# Varying a nanobody against a DprA winged helix protein

The target was a DprA winged helix domain-containing protein from Arsenicicoccus, possibly a single domain of it. Its site was largely helical, with a nonpolar patch beside a more polar stretch.

Target sequence: MTASQPASWLGRDLPVLRAVEQLDLTEESTHDLTRVVERCGLPPADVSEALEVLQTLSALRLEQVGGQAPRVGRVTAIGSAMLAIQAESDLAS

Starting nanobody (VHH): QVQLVETGGGLVQPGGSLRLSCTASGFTDDFYLSNWVRQAPGKGLEWLSGITGNSGKTYYVDSVKGRFTISRDNAKNTLYLQMNSLQPDDTAVYFCARLTFSRSNGNGPLQYWGQGTQVTVSS

The two are predicted to dock like this:
């Protein structure tokens, strides 16, 4: 099974997804990688790894802007669904 | 063992409708996202729609809103995709997929896939 989630969901990937969701509330388009790093407070390498996992899950997209570091796209509908499920799971514990 | 089995694919004329079904078995998690994903010939996977297992909230990509409807019947462990106004570029293999979430597991969701069902839209 190669489709399993990395062991870093709670400590890395989920915090990054939440950070992008928060930036979506205050920014109209895609986000600078540095803004995401600042919001979640994780090392930049960890944020980059989290973003690759989240894109693989289709929770967000990384967008190339010619010759520049990729921008972080907004949370997709599936990303929003993942956040909703996680919130429901948290409340049931 | 878990299993997802899609049915209901087939050949349909442009403008037609089709309903896909996906029967789930062996799953024990209360928290999951059920999804429809398609792969057109020579293309990558395209996520279309999802429904949450507990609250039943529905999610769609913009390109299928208004034409496709996701629903479920929990008594039958079956997920549905009603597809209306089908066009030739909807031709693809349609997969049922499920992301499962464990309340006690920090590893995040696990993703499971069905075998897919072919939908062909042609005159």
């Amino acid at each position: 099974m190669t489709a399993s989630q990395p062991a870093s969901w709670l400590g890395r990937d989920l915090p990054v997804l939440r950070a992008v969701e928060q930036l979506d509330l205050t920014e109209e388009s895609t986000h600078d990688l540095t803004r995401v790093v600042e919001r979640c407070g994780l090392p930049p390498a960890d944020v980059s790894e989290a973003l690759e996992v989240l894109q693989t899950l289709s929770a967000l997209r990384l967008e190339q802007v010619g010759g520049q570091a990729p921008r972080v796209g907004r949370v997709t509908a599936i990303g929003s669904a993942m956040l909703a499920i996680q919130a429901e799971s948290d409340l049931a514990s | 063992q878990v299993q997802l089995v899609e049915t209901g694919g087939g050949l349909v004329q442009p403008g037609g409708s089709l309903r896909l079904s996906c029967t789930a078995s062996g799953f024990t998690d209360d928290f999951y996202l059920s999804n429809w994903v398609r792969q057109a010939p020579g293309k990558g996977l395209e996520w279309l729609s999802g429904i949450t297992g507990n609250s039943g909230k529905t999610y769609y990509v913009d390109s299928v809103k208004g034409r496709f409807t996701i629903s479920r019947d929990n008594a039958k462990n079956t997920l549905y995709l009603q597809m209306n106004s089908l066009q030739p570029d909807d031709t693809a293999v349609y997969f049922c997929a499920r992301l499962t979430f464990s309340r006690s597991n920090g590893n995040g969701p696990l993703q499971y896939w069905g075998q897919g069902t072919q939908v062909t839209v042609s005159s």

Every structure and binding effect described here was computed rather than measured. Numbering is sequential along each chain and follows no antibody scheme.

Initially, binder residues L33, W47, T52, Y59, L99 and F101 covered the target's patch from A77 to I85, while the binder's F31, S55 and R103 met the stretch from E88 to A92. Each trial mutated the best design so far, called the parent sequence.

## Trial 1: L110→A/Q111→L

In the binder's CDR3 loop, L110 rested against target S4, and Q111 grazed target A3 and L57. With L110→A/Q111→L, the predicted hold on the target was neither tighter nor looser, and the parent sequence was kept.

A110 met target Q5, while L111 lay against target L57 and formed a backbone hydrogen bond with target S4. Contacts also changed at binder R103 and G108, apparently without net benefit.

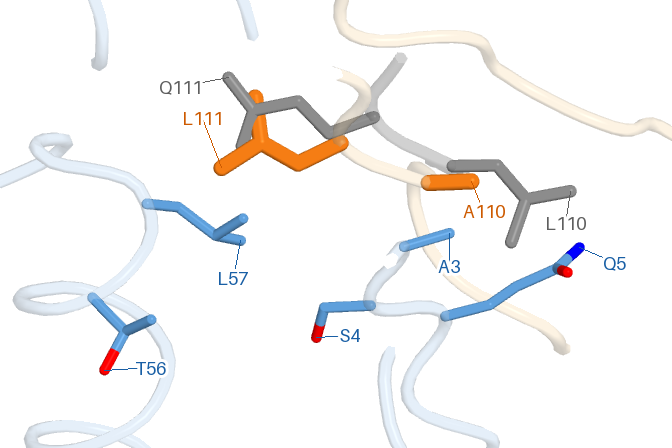
L110→A/Q111→L near target S4, Q5 and L57, with old side chains gray, new ones orange and target residues blue. Here and below, any dashes link polar atoms that lie close in one sampled model; the description keeps to bonds found in a majority of the models.

## Trial 2: G108→I/L110→R

In CDR3, G108 lightly touched target Q5 and W9, and L110 leaned on target S4. G108→I/L110→R made for a better predicted binder, which became the parent sequence.

I108 only brushed target W9, and R110 had no lasting partner. However, the binder shifted, its F31 leaving target A92 and its N107 gaining hydrogen bonds to target Q86 and S89. The benefit may have been indirect, and this trial could not assign it to either mutation.

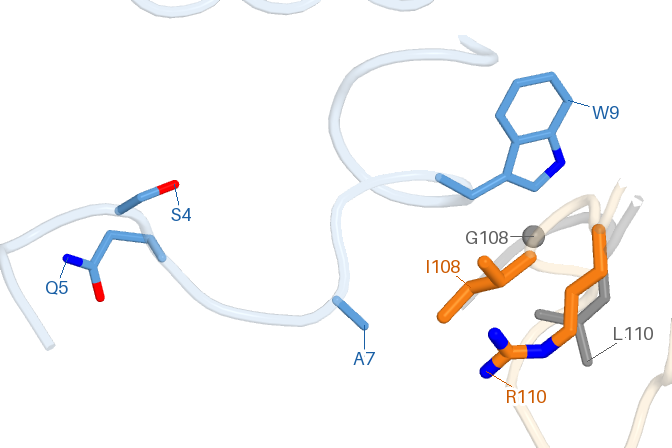
G108→I/L110→R with target S4, Q5, A7 and W9.

## Trial 3: F31→K

The ring of F31, in CDR1, lay across target I85, E88 and S89. Bearing F31→K, the binder was predicted to bind less strongly, and the mutation was dropped.

Lysine kept only target S89. Binder Y59 also lost target S80, and binder N107 its hydrogen bond to target Q86. A flexible charged chain probably covered the helix less well than a flat ring.

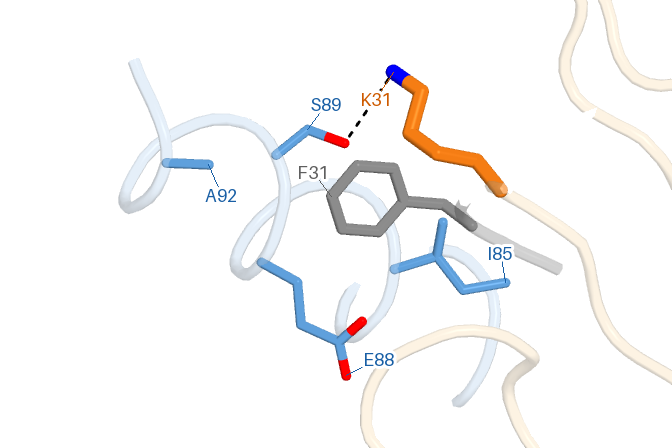
F31→K with target I85, E88, S89 and A92.

## Trial 4: F31→V/I108→G

F31→V/I108→G shortened the binder side chains that covered target I85, E88 and S89 and skimmed target W9, respectively. Set against the parent sequence, the variant was inferior in modelled binding and was discarded.

V31 scarcely reached target I85, G108 remained marginal at target W9, and binder N107 lost its hydrogen bonds to target Q86 and S89. Removing the ring was a plausible cause, although the mutations were not separated.

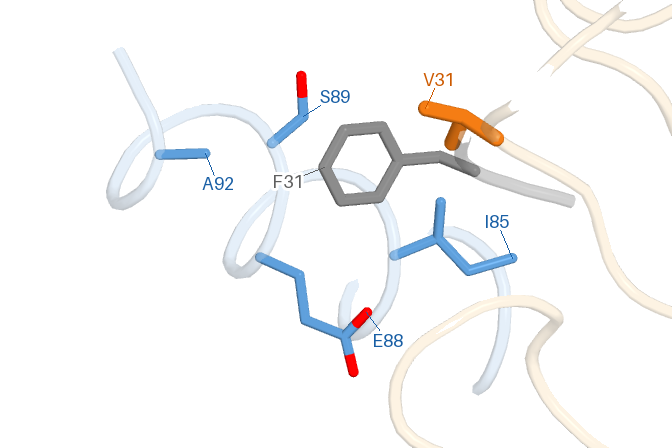
F31→V with target I85, E88, S89 and A92.

## Trial 5: I108→S

Binder I108 had only glancing contact with target W9. I108→S was predicted to be an improvement and entered the parent sequence.

Serine lay lightly along target P6, A7, S8 and W9, while binder Y59 lost target A77. These contacts did not clearly explain the gain. A small polar residue may have suited a position that offered isoleucine little burial.

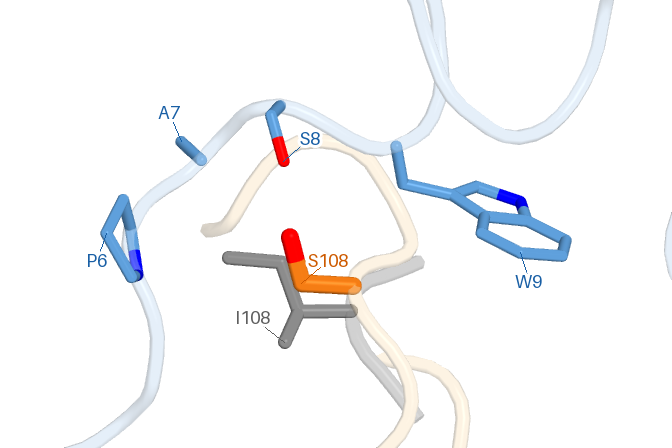
I108→S beside target P6 through W9.

## Trial 6: F101→Y

F101→Y added a hydroxyl to a CDR3 ring seated on target M82 and I85. The predicted hold was far looser, so phenylalanine stayed.

Tyrosine touched target W9 and I85 but left M82, and binder P109 lost target L57 and M82. A hydroxyl is costly to bury without a partner, and this one probably disturbed the nonpolar cluster.

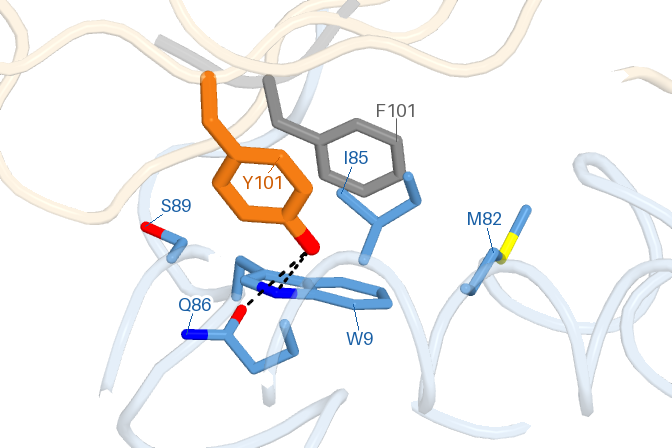
F101→Y with target W9, M82 and I85.

## Trial 7: L99→F

L99, in CDR3, sat against target M82. L99→F made for a much worse binder in the prediction and was rejected.

Phenylalanine reached target I78 as well as M82, so lost contact was not the explanation. The larger, rigid ring may have fitted the space poorly.

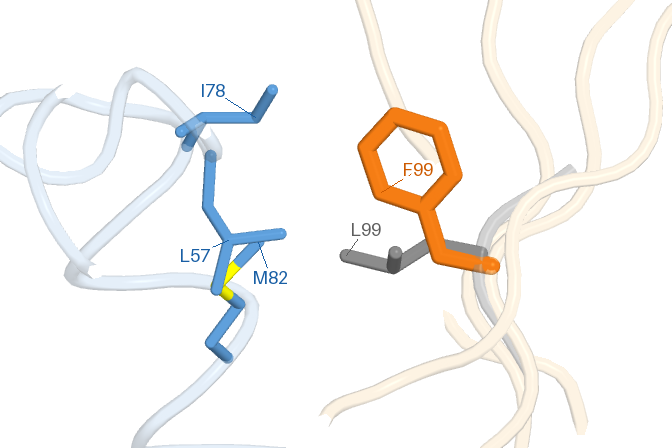
L99→F with target L57, I78 and M82.

## Trial 8: R110→L

Binder R110 made no persistent contact with the target. With R110→L restoring the starting residue, the binder was expected to bind less strongly, and arginine was retained.

Leucine touched target Q5, but binder P109 lost target L57. This reversal isolated a preference for arginine over leucine, perhaps reflecting its charge or an influence on loop shape.

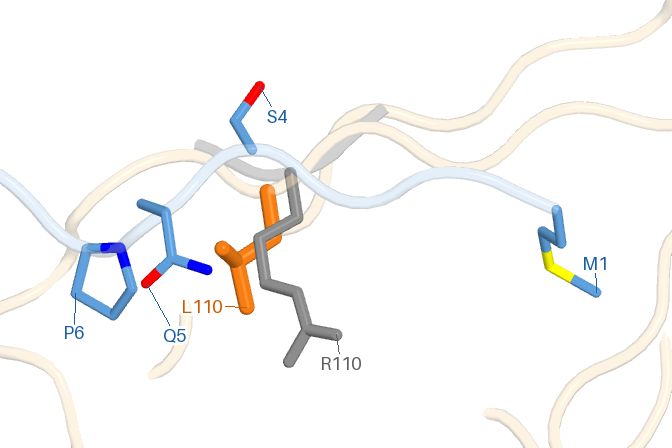
R110→L with target M1, S4, Q5 and P6.

## Trial 9: N107→L

In CDR3, N107 lay against target Q86 and hydrogen-bonded to both Q86 and S89. The N107→L variant fell below the parent sequence in computed binding and was set aside.

Leucine touched target S89 and made backbone hydrogen bonds with target W9 and Q86. These apparently could not replace the bonding of asparagine's side-chain amide.

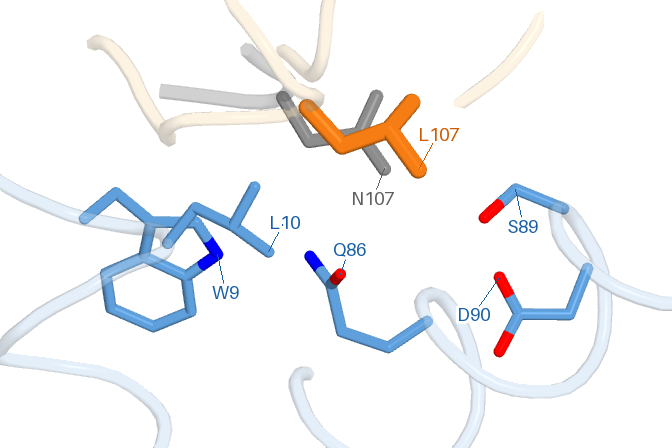
N107→L with target W9, Q86 and S89.

## Trial 10: N105→H/S108→F

In CDR3, N105 had no regular target partner, and S108 skimmed target P6 through W9. N105→H/S108→F was a predicted setback and was not kept.

H105 grazed target P6 and F108 settled on target W9. Binder N107 gained a backbone hydrogen bond to that tryptophan, but binder P109 lost target M82. Bulk at 108 may have displaced the loop, although either mutation could have been responsible.

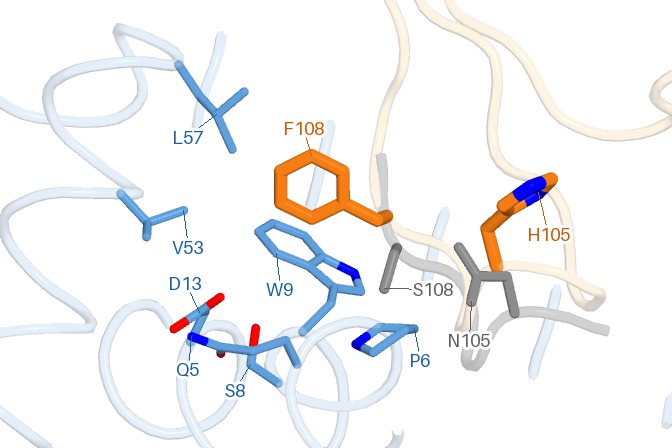
N105→H/S108→F with target P6, W9 and L57.

## Trial 11: P109→L

P109, in CDR3, bridged target W9, L57 and M82. After P109→L, the modelled hold was looser, and proline stayed.

Leucine retained only target W9. Binder L33 gained target I78 and binder N107 gained target L10, but these did not compensate. Proline's ring probably both filled the junction and restrained the loop.

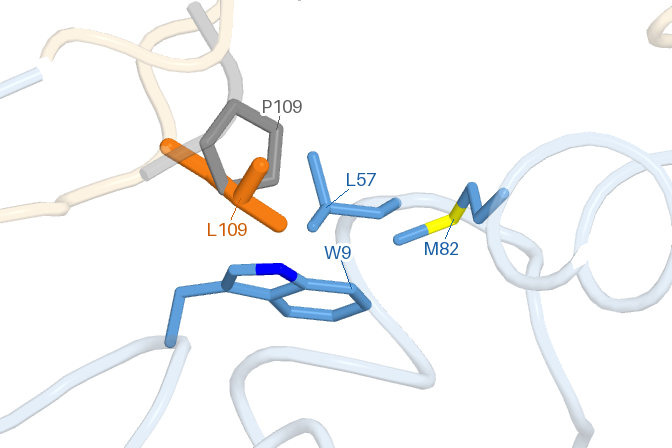
P109→L with target W9, L57 and M82.

## Trial 12: L33→I

L33, in CDR1, rested on target A81. L33→I made for a far worse predicted binder and was discarded.

Isoleucine touched target A81, M82 and I85, and binder W113 reached target M1, so the contacts did not account for the loss. Branching nearer the backbone may have strained a close fit.

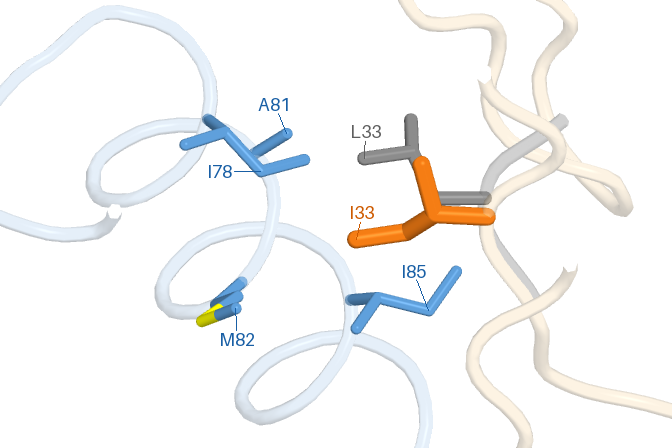
L33→I with target I78, A81, M82 and I85.

## Trial 13: Y32→M/L33→W

In CDR1, Y32 brushed target I85, while L33 met target A81. Bearing Y32→M/L33→W, the binder was predicted to bind far less strongly, and the parent sequence stood.

The variant could not be placed reliably on the target, leaving its contacts unknown. Tryptophan may have been too large, but an effect of Y32→M could not be excluded.

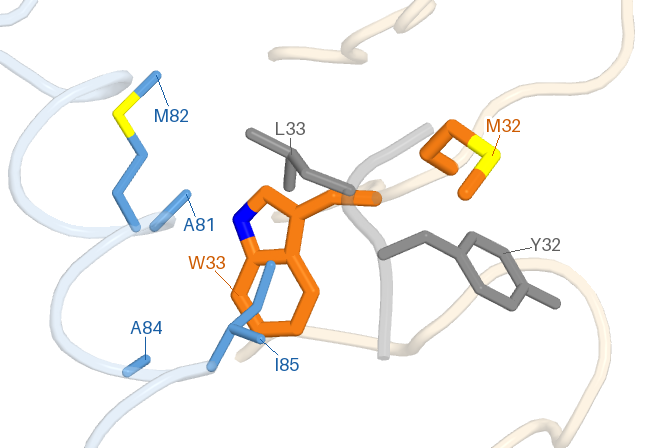
Y32→M/L33→W with target A81, M82, A84 and I85.

## Trial 14: N54→R

N54, in CDR2, only just reached target E88. Compared with the parent sequence, the N54→R variant showed superior predicted binding and was carried forward.

Arginine made light contact with target E88 and A92. Attraction to the negatively charged glutamate was a plausible reason, although no salt bridge was evident.

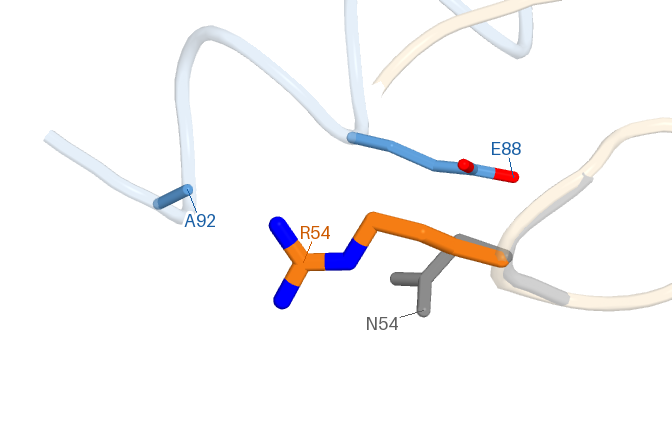
N54→R with target E88 and A92.

## Trial 15: F31→N

Binder F31 now lay against target E88 and S89. F31→N was computed to be a large setback and was rejected.

Asparagine hydrogen-bonded to target S89, but binder R103 lost its bond to that residue's backbone, and binder N107 its bonds to target Q86 and S89. As with lysine and valine, the ring's removal seemed to unsettle the neighboring polar contacts.

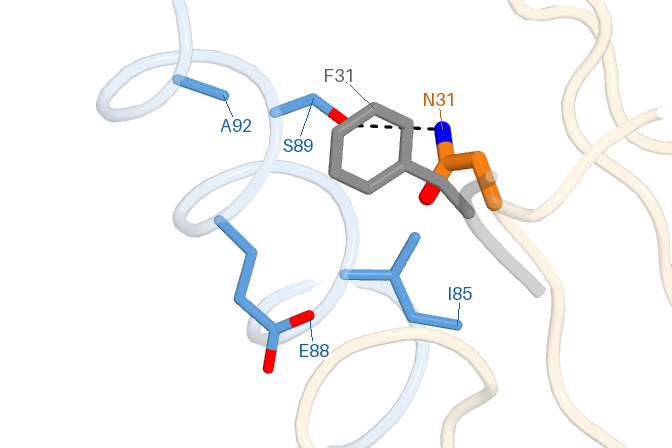
F31→N with target I85, E88, S89 and A92.

## Trial 16: N107→L

With binder R54 now present, N107→L again removed the amide bonded to target Q86 and S89. The predicted hold was looser, and asparagine remained.

This time leucine merely grazed target Q5, A7 and W9, while binder G106 and S108 made backbone hydrogen bonds with target W9 and Q5, respectively. The same outcome from different contacts suggested that the missing amide was what mattered.

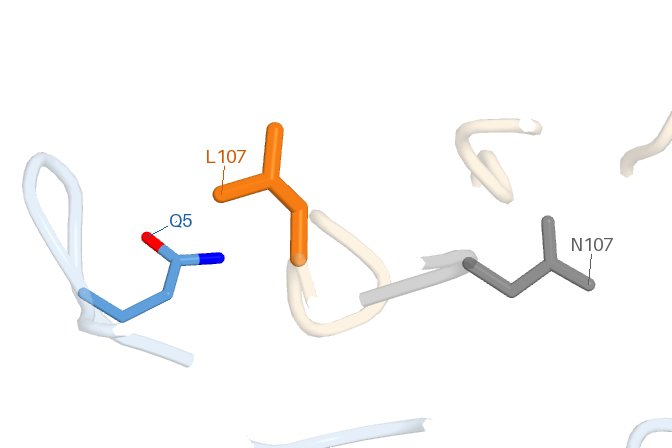
N107→L near target Q5, with the old binder superimposed on the new pose.

## Trial 17: S55→H/G106→V

S55, in CDR2, hydrogen-bonded to target E88, and G106, in CDR3, skimmed target W9 and L10. S55→H/G106→V made for a much worse modelled binder and was dropped.

Histidine touched target E88 without the hydrogen bond, and valine brushed target A7 and L10. The binder shifted, breaking the bonds from its N107 to target Q86 and S89 and from its R103 to the S89 backbone. Added bulk at either position could have caused this.

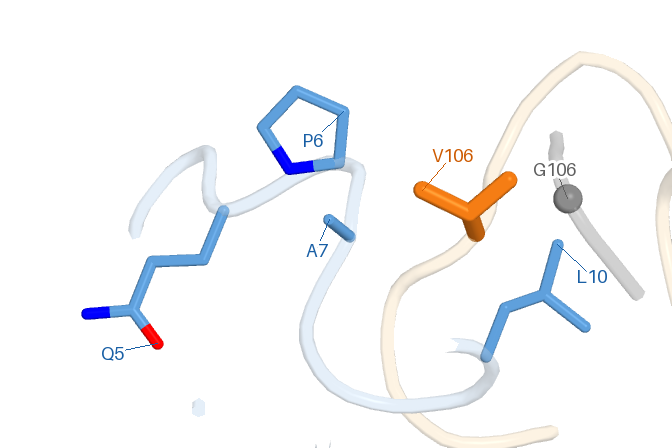
G106→V with target Q5, P6, A7 and L10.

## Trial 18: L99→V

L99→V shortened the binder side chain resting on target M82. It was predicted to be a major setback, and leucine was kept.

Valine hardly reached target M82, although binder F101 gained target W9. Together with the phenylalanine result, this suggested a space closely matched to leucine's size and shape.

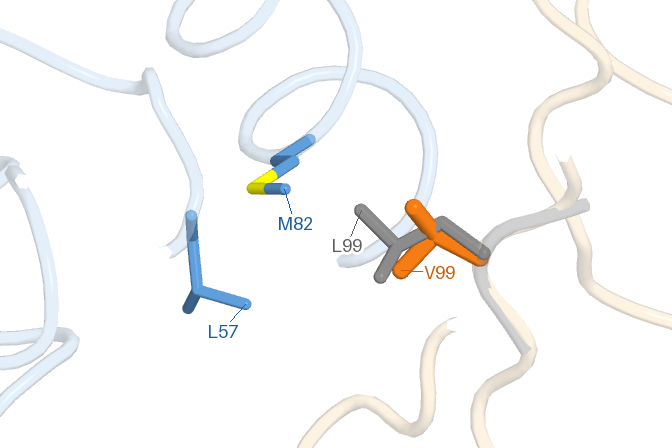
L99→V with target L57 and M82.

## The resulting design and the target's preferences

The best design came from trial 14. It carried N54→R/G108→S/L110→R relative to the start and ranked far above it in predicted binding.

Final sequence: QVQLVETGGGLVQPGGSLRLSCTASGFTDDFYLSNWVRQAPGKGLEWLSGITGRSGKTYYVDSVKGRFTISRDNAKNTLYLQMNSLQPDDTAVYFCARLTFSRSNGNSPRQYWGQGTQVTVSS

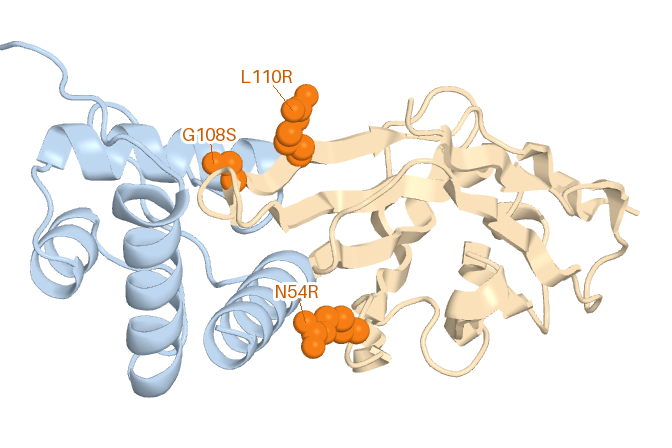
The whole final complex, with the target pale blue, the binder pale orange and side chains that differ from the start as orange spheres.

The predictions favored a closely fitted nonpolar center: binder L33 on target A81, L99 on target M82, F101 on target M82 and I85, and P109 among target W9, L57 and M82. Binder W47, T52 and Y59 completed this surface but were never varied.

Toward target Q86, E88 and S89, they favored an aromatic ring at binder position 31, a hydrogen-bonding amide at 107 and arginine at 54. Binder S55 also bonded here, though it was changed only alongside another residue. At the binder's margin, serine was preferred to isoleucine at 108, and arginine to leucine at 110.

The predictions argued against resizing or rebranching the binder's central leucines, adding a hydroxyl to F101, removing the rings of F31 or P109, and making N107 nonpolar. Several such mutations created new contacts and still weakened predicted binding, so side-chain fit appeared to matter more than added contact.